Researcher: The surface this antibody Fv covers on SoxS, a protein from Hyphomicrobiales, is mostly helical, with hydrophobic patches among charged side chains.

The target sequence, possibly a single domain, is MFHSRSCPWCAAWDRDIGPVYGKTPEGRLLTLRRVDADRSTDGGVRLSRPVDVTPTFVIVACGREVGRITGYPGEDHFWGLLGIEIERLRTTLATKC

The starting design is VH: EVQLQESGPSLVKPSQTLSLTCSVTGDSIKIFEYSWIRKFPGNKLEYMGYINYSDSTYYHPSLKSRISITRDTSKNQYYLQLNSVTTEDTATYYCARGRLSYWGQGTSVTVSS VL: DIVLTQSPATLSVTPGDSVSLSCRASQSVREVLHWYQQKSHESPRLLIKYADHRESGIPSRFSGSGSGTDFTLSINSVETEDFGMYFCQQDEELPYTFGGGTKLEIK

What holds them together?

Modeller: Every structure and binding effect here is inferred by computation, not measured. Numbering runs sequentially along each chain; binder residues carry VH or VL, and unprefixed residues are the target's.

VH I31 rests on H77, L81 and I84. VH R97 forms a salt bridge with D76, and VH R99 with E26. VL Y50 lies across V20, K23 and T24, with a backbone hydrogen bond to K23.

Researcher: What does VH F32M + VH R99Q + VL Y50H do?

Modeller: It ranks far below the start. The mutations remove the VH F32 ring from D76 and H77, neutralise the charge facing E26, and shrink VL Y50. No reliable pose emerges, so the new contacts are unknown.

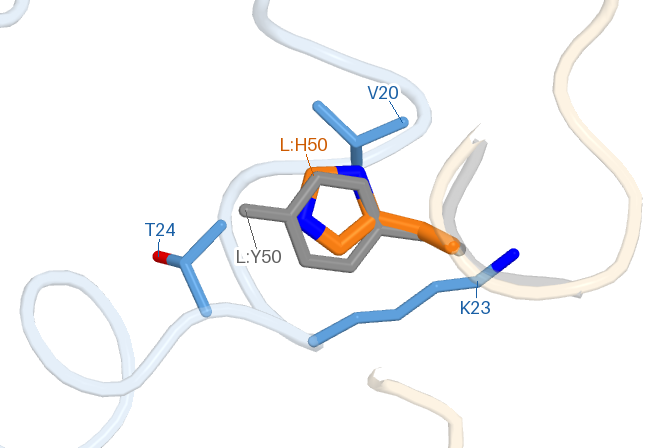
VL Y50H is overlaid on the earlier pose, with the old side chain gray, the new one orange and target V20, K23 and T24 blue. The close-ups each come from a single predicted structure, whose polar contacts are dashed; only those that persist from model to model count as bonds in the text.

Researcher: And VH Y102N + VL E31D + VL V32F?

Modeller: That is predicted to be very damaging. Originally VL E31 touches K23, VL V32 grazes K23 and R28, and VH Y102 grazes D76. Phenylalanine might crowd its site, but the complex is too uncertain to tell.

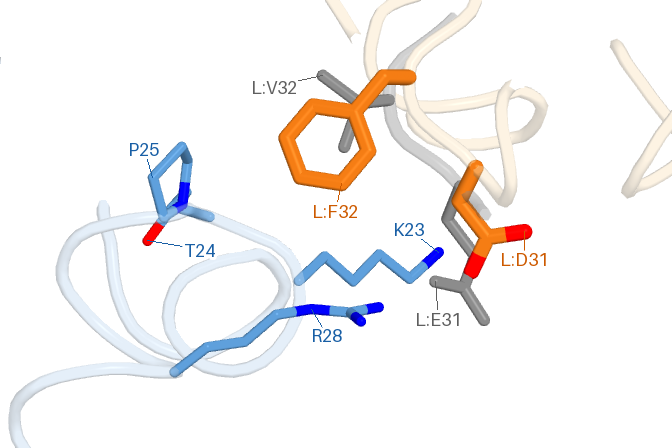
VL V32F + VL E31D are shown with target K23, T24, P25 and R28.

Researcher: How about VH R99S + VH Y102T + VL Y50W?

Modeller: The modelled interface deteriorates sharply, leaving no dependable pose. Serine cannot reproduce the VH R99 salt bridge and probably loses its packing on W79, while tryptophan may fit poorly against V20 and K23. No mutation can be singled out.

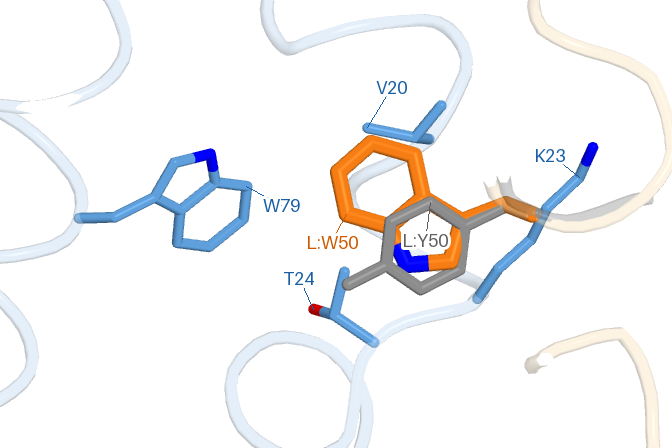
VL Y50W is overlaid on the earlier pose beside target V20, K23, T24 and W79.

Researcher: What about VH F32L + VH Y53H + VL Y96P?

Modeller: It is predicted to be tolerated, without gain, so the start remains the current lead. Leucine keeps the packing on D76 and H77. Histidine trades a hydrogen bond to the G83 backbone for one to E87, which VH S54 also reaches. VL position 96 makes no lasting contact either way.

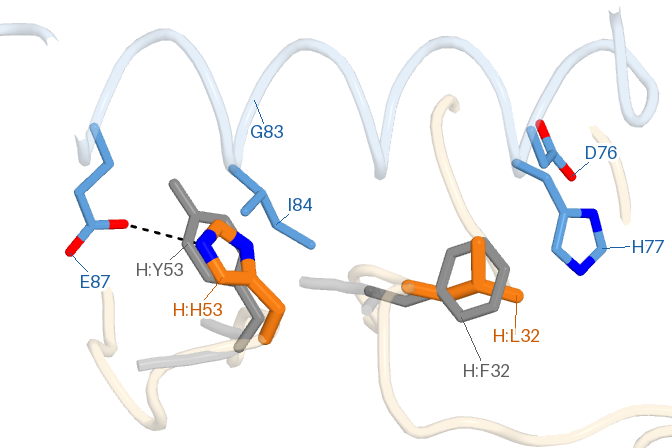
VH Y53H + VH F32L appear with target D76, H77, G83, I84 and E87.

Researcher: How does VH D27N + VH R99E + VH Y102S fare?

Modeller: It is expected to hurt badly, and the binder cannot be placed reliably. Glutamate would put a negative charge where arginine pairs with E26, so repulsion is plausible. The VH D27 hydrogen bond to H77 may also suffer.

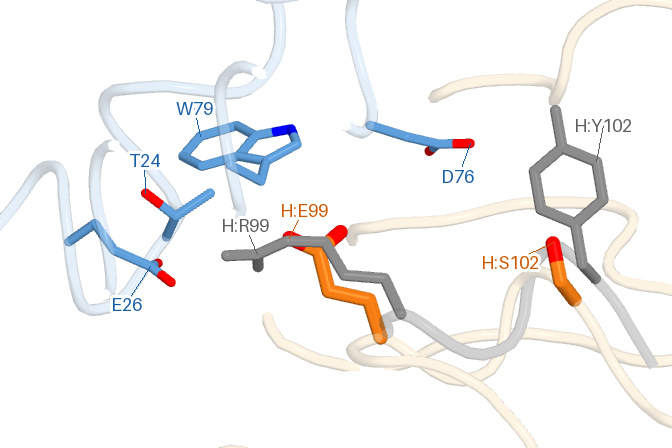
VH R99E + VH Y102S are drawn with target T24, E26, D76 and W79.

Researcher: And VH I31S + VH Y102K + VL Y50S?

Modeller: This design ranks far lower. Its pose is unresolved, but small, polar serines would probably give up much of the packing of VH I31 around L81 and of VL Y50 around V20.

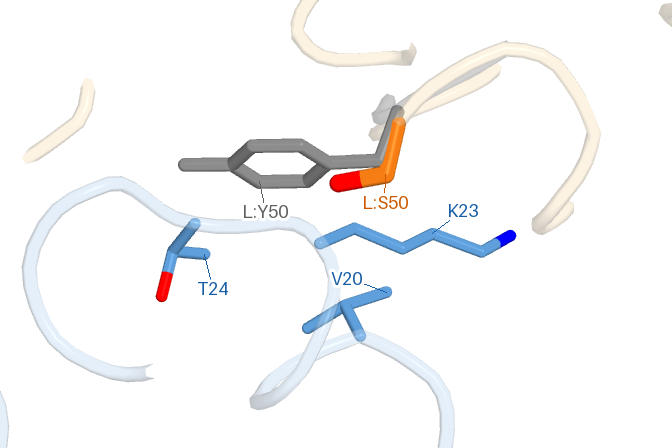
VL Y50S is shown with target V20, K23 and T24.

Researcher: What does VH Y53H do alone?

Modeller: The modelled interface improves, making this the current lead. Histidine leaves G83, keeps packing on I84 and E87, and hydrogen-bonds to E87, as VH N52 and VH S54 now do. The smaller ring may let this loop gather around the carboxylate. VH Y102 also settles against D76. In the earlier combination, VH F32L, VL Y96P or both apparently offset the benefit.

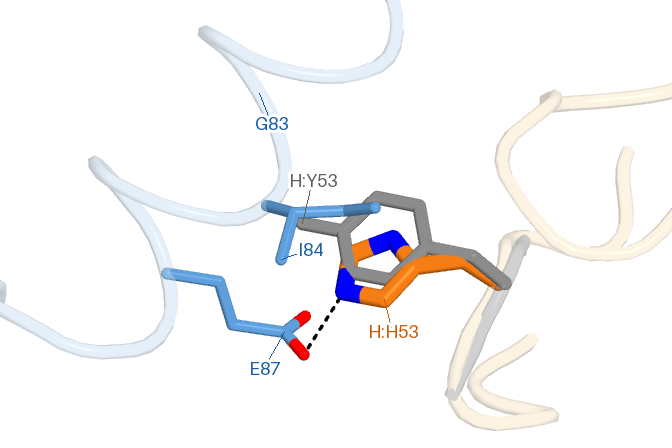
VH Y53H appears with target G83, I84 and E87.

Researcher: On that lead, what about VH R99K + VH S101R + VL H53F?

Modeller: They are predicted to strengthen binding and are all carried forward. Lysine preserves the E26 salt bridge and W79 packing. VH R101 forms salt bridges with E75 and D76, where serine only brushes D76. Phenylalanine covers P19 and V20 as histidine does, perhaps suiting that nonpolar patch better. Their contributions cannot be separated.

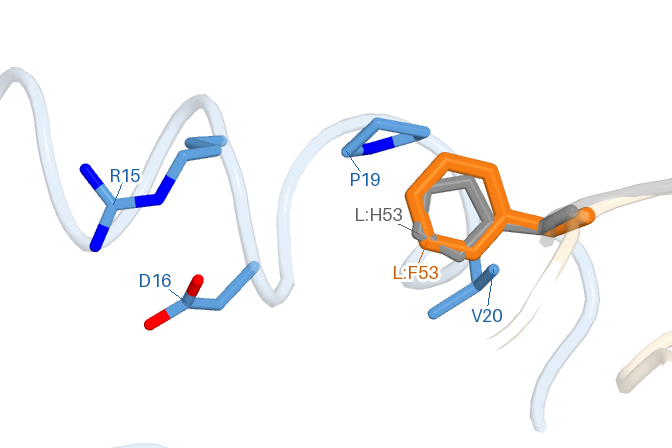
VL H53F is drawn with target R15, D16, P19 and V20.

Researcher: And VH K30T?

Modeller: It ranks about level with the current lead and is not kept. Neither lysine nor threonine makes a stable target contact, which probably explains the indifference.

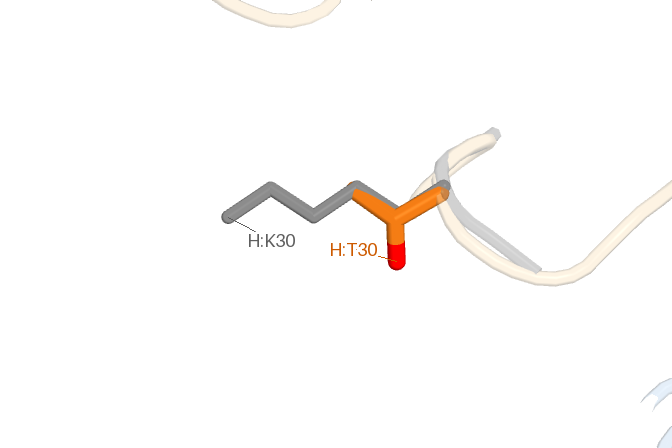
VH K30T is shown with no target residue near enough to draw.

Researcher: What happens with VL R30D + VL Y50Q + VL F53W?

Modeller: They are predicted to weaken binding greatly. Aspartate turns a like-charge encounter with R28 into a salt bridge, and tryptophan still covers P19 and V20. Glutamine keeps tyrosine's packing partners but loses the backbone hydrogen bond to K23. Losing that bond or the ring may matter, but the contacts do not explain so large a drop.

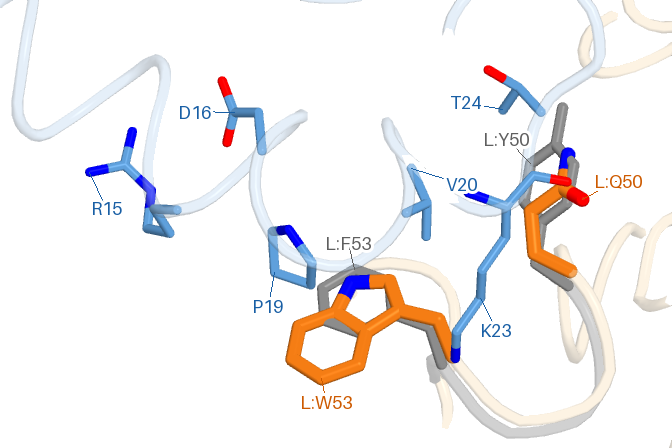
VL Y50Q + VL F53W appear with target R15, D16, P19, V20, K23 and T24.

Researcher: How about VH E33P + VH Y102V + VL E55H?

Modeller: This set is predicted to be advantageous and joins the current lead. VL E55H removes a negative charge near E75, plausibly easing repulsion. VH position 33 has no steady contact before or after, and valine only skims D76, where tyrosine packs. VH I31 and VH F32 gain packing on G80, while VH R101 exchanges its D76 salt bridge for packing. Credit belongs to the set.

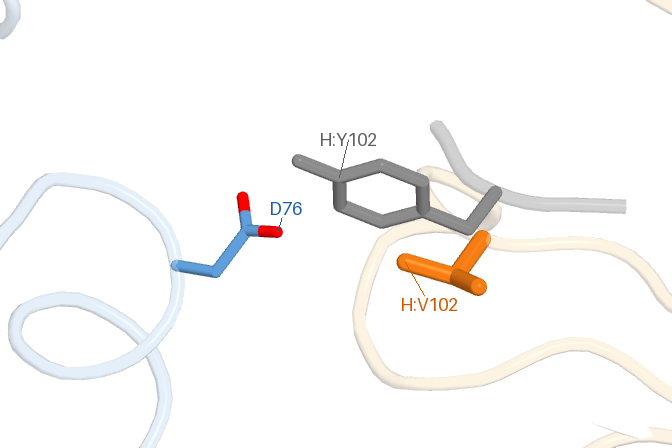
VH Y102V is shown with target D76.

Researcher: What does VH K99S do?

Modeller: It ranks lower. Serine loses both the E26 salt bridge and the W79 packing. VH I31 also leaves G80, and VH R101 returns from packing to a salt bridge with D76. This lone mutation suggests that VH position 99 needs length, positive charge or both.

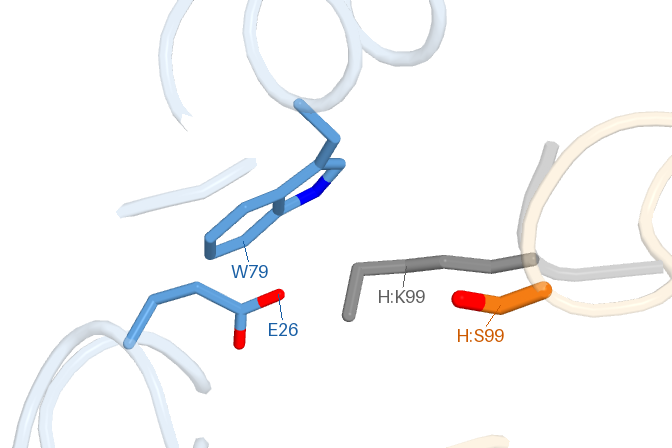
VH K99S appears with target E26 and W79.

Researcher: And VH I31F + VH S54H + VH R101H?

Modeller: The modelled interface deteriorates. Phenylalanine retains only I84 among isoleucine's partners. VH H54 merely rests against E87, and the loop's hydrogen bonds to it disappear. VH H101 replaces packing on D76 with a hydrogen bond, apparently too little to compensate.

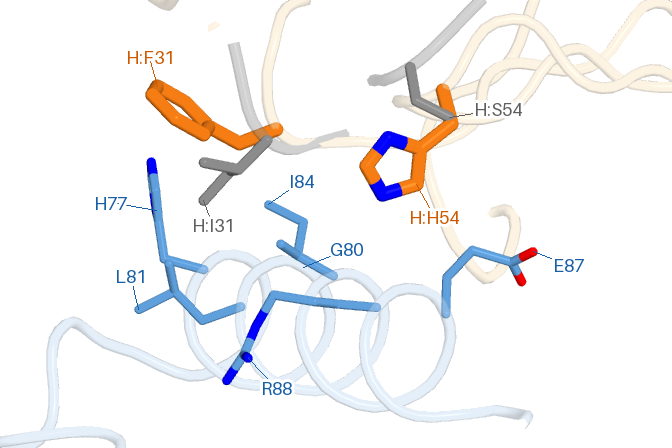
VH I31F + VH S54H are drawn with target H77, G80, L81, I84, E87 and R88.

Researcher: What about VH I31V + VH S54R + VL V32K?

Modeller: That is expected to hurt severely. With no trustworthy pose, the reasons are guesses: valine shortens a hydrophobic contact, arginine may disrupt the hydrogen bonds around E87, and lysine brings positive charge near K23 and R28.

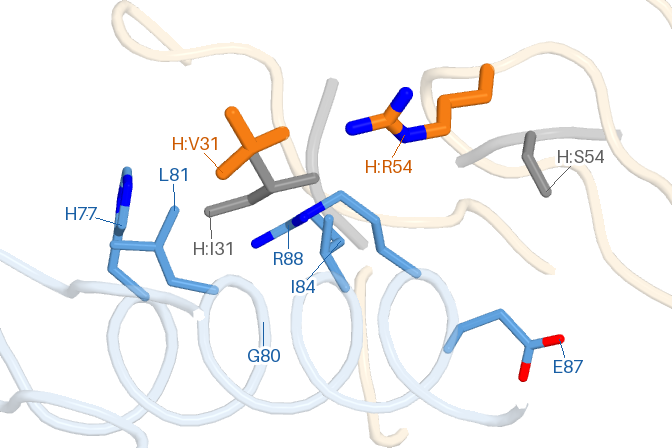
VH I31V + VH S54R are shown with target H77, G80, L81, I84, E87 and R88.

Researcher: How does VH R101Y + VL D52P + VL E92D fare?

Modeller: It ranks below the current lead. Tyrosine keeps the D76 packing and adds packing and a hydrogen bond to E75. However, the salt bridges from VL D52 to K23 and VL E92 to R28 vanish, as does the VL Y50 backbone hydrogen bond. These losses seem to outweigh the gains, including a salt bridge from VL E31 to K23.

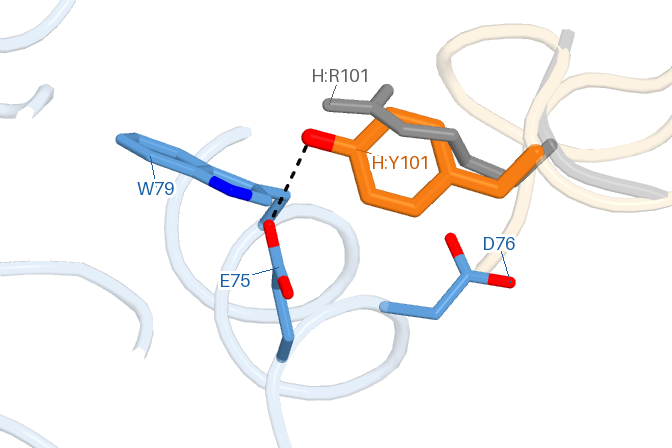
VH R101Y appears with target E75, D76 and W79.

Researcher: Which design is best overall?

Modeller: The one carrying VH E33P + VH Y53H + VH R99K + VH S101R + VH Y102V + VL H53F + VL E55H. It ranks far above the start, with a confidently predicted interface.

Its sequence is VH: EVQLQESGPSLVKPSQTLSLTCSVTGDSIKIFPYSWIRKFPGNKLEYMGYINHSDSTYYHPSLKSRISITRDTSKNQYYLQLNSVTTEDTATYYCARGKLRVWGQGTSVTVSS VL: DIVLTQSPATLSVTPGDSVSLSCRASQSVREVLHWYQQKSHESPRLLIKYADFRHSGIPSRFSGSGSGTDFTLSINSVETEDFGMYFCQQDEELPYTFGGGTKLEIK

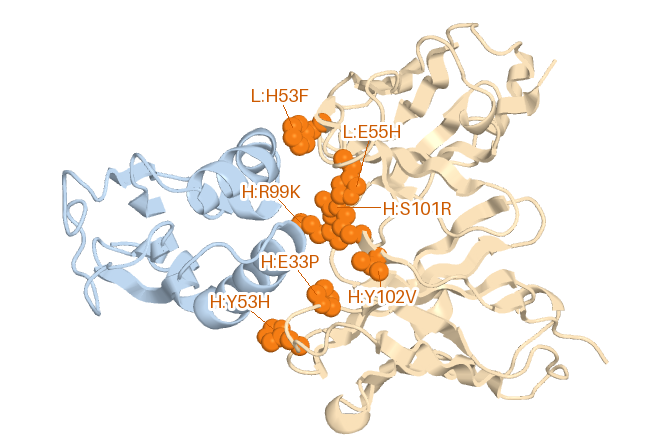
The final complex shows the target pale blue, the binder pale orange and side chains differing from the start as orange spheres.

Researcher: So what does this target want from a binder?

Modeller: The predictions favor histidine at VH 53, with small polar neighbours hydrogen-bonding to E87, and lysine or arginine at VH 99 for E26 and W79. Single mutations support both positions.

Less directly, they favor isoleucine at VH 31 against L81 and I84, tyrosine at VL 50 across V20 and K23, and phenylalanine at VL 53 over P19. Charges should complement the surface, with arginines at VH 97 and VH 101 near D76, aspartate at VL 52 for K23, and glutamate at VL 92 for R28.

They argue against serine at VH 99 and, from combined mutations only, against replacing VL Y50 or VH I31, enlarging VH S54, or leaving an acid beside E75.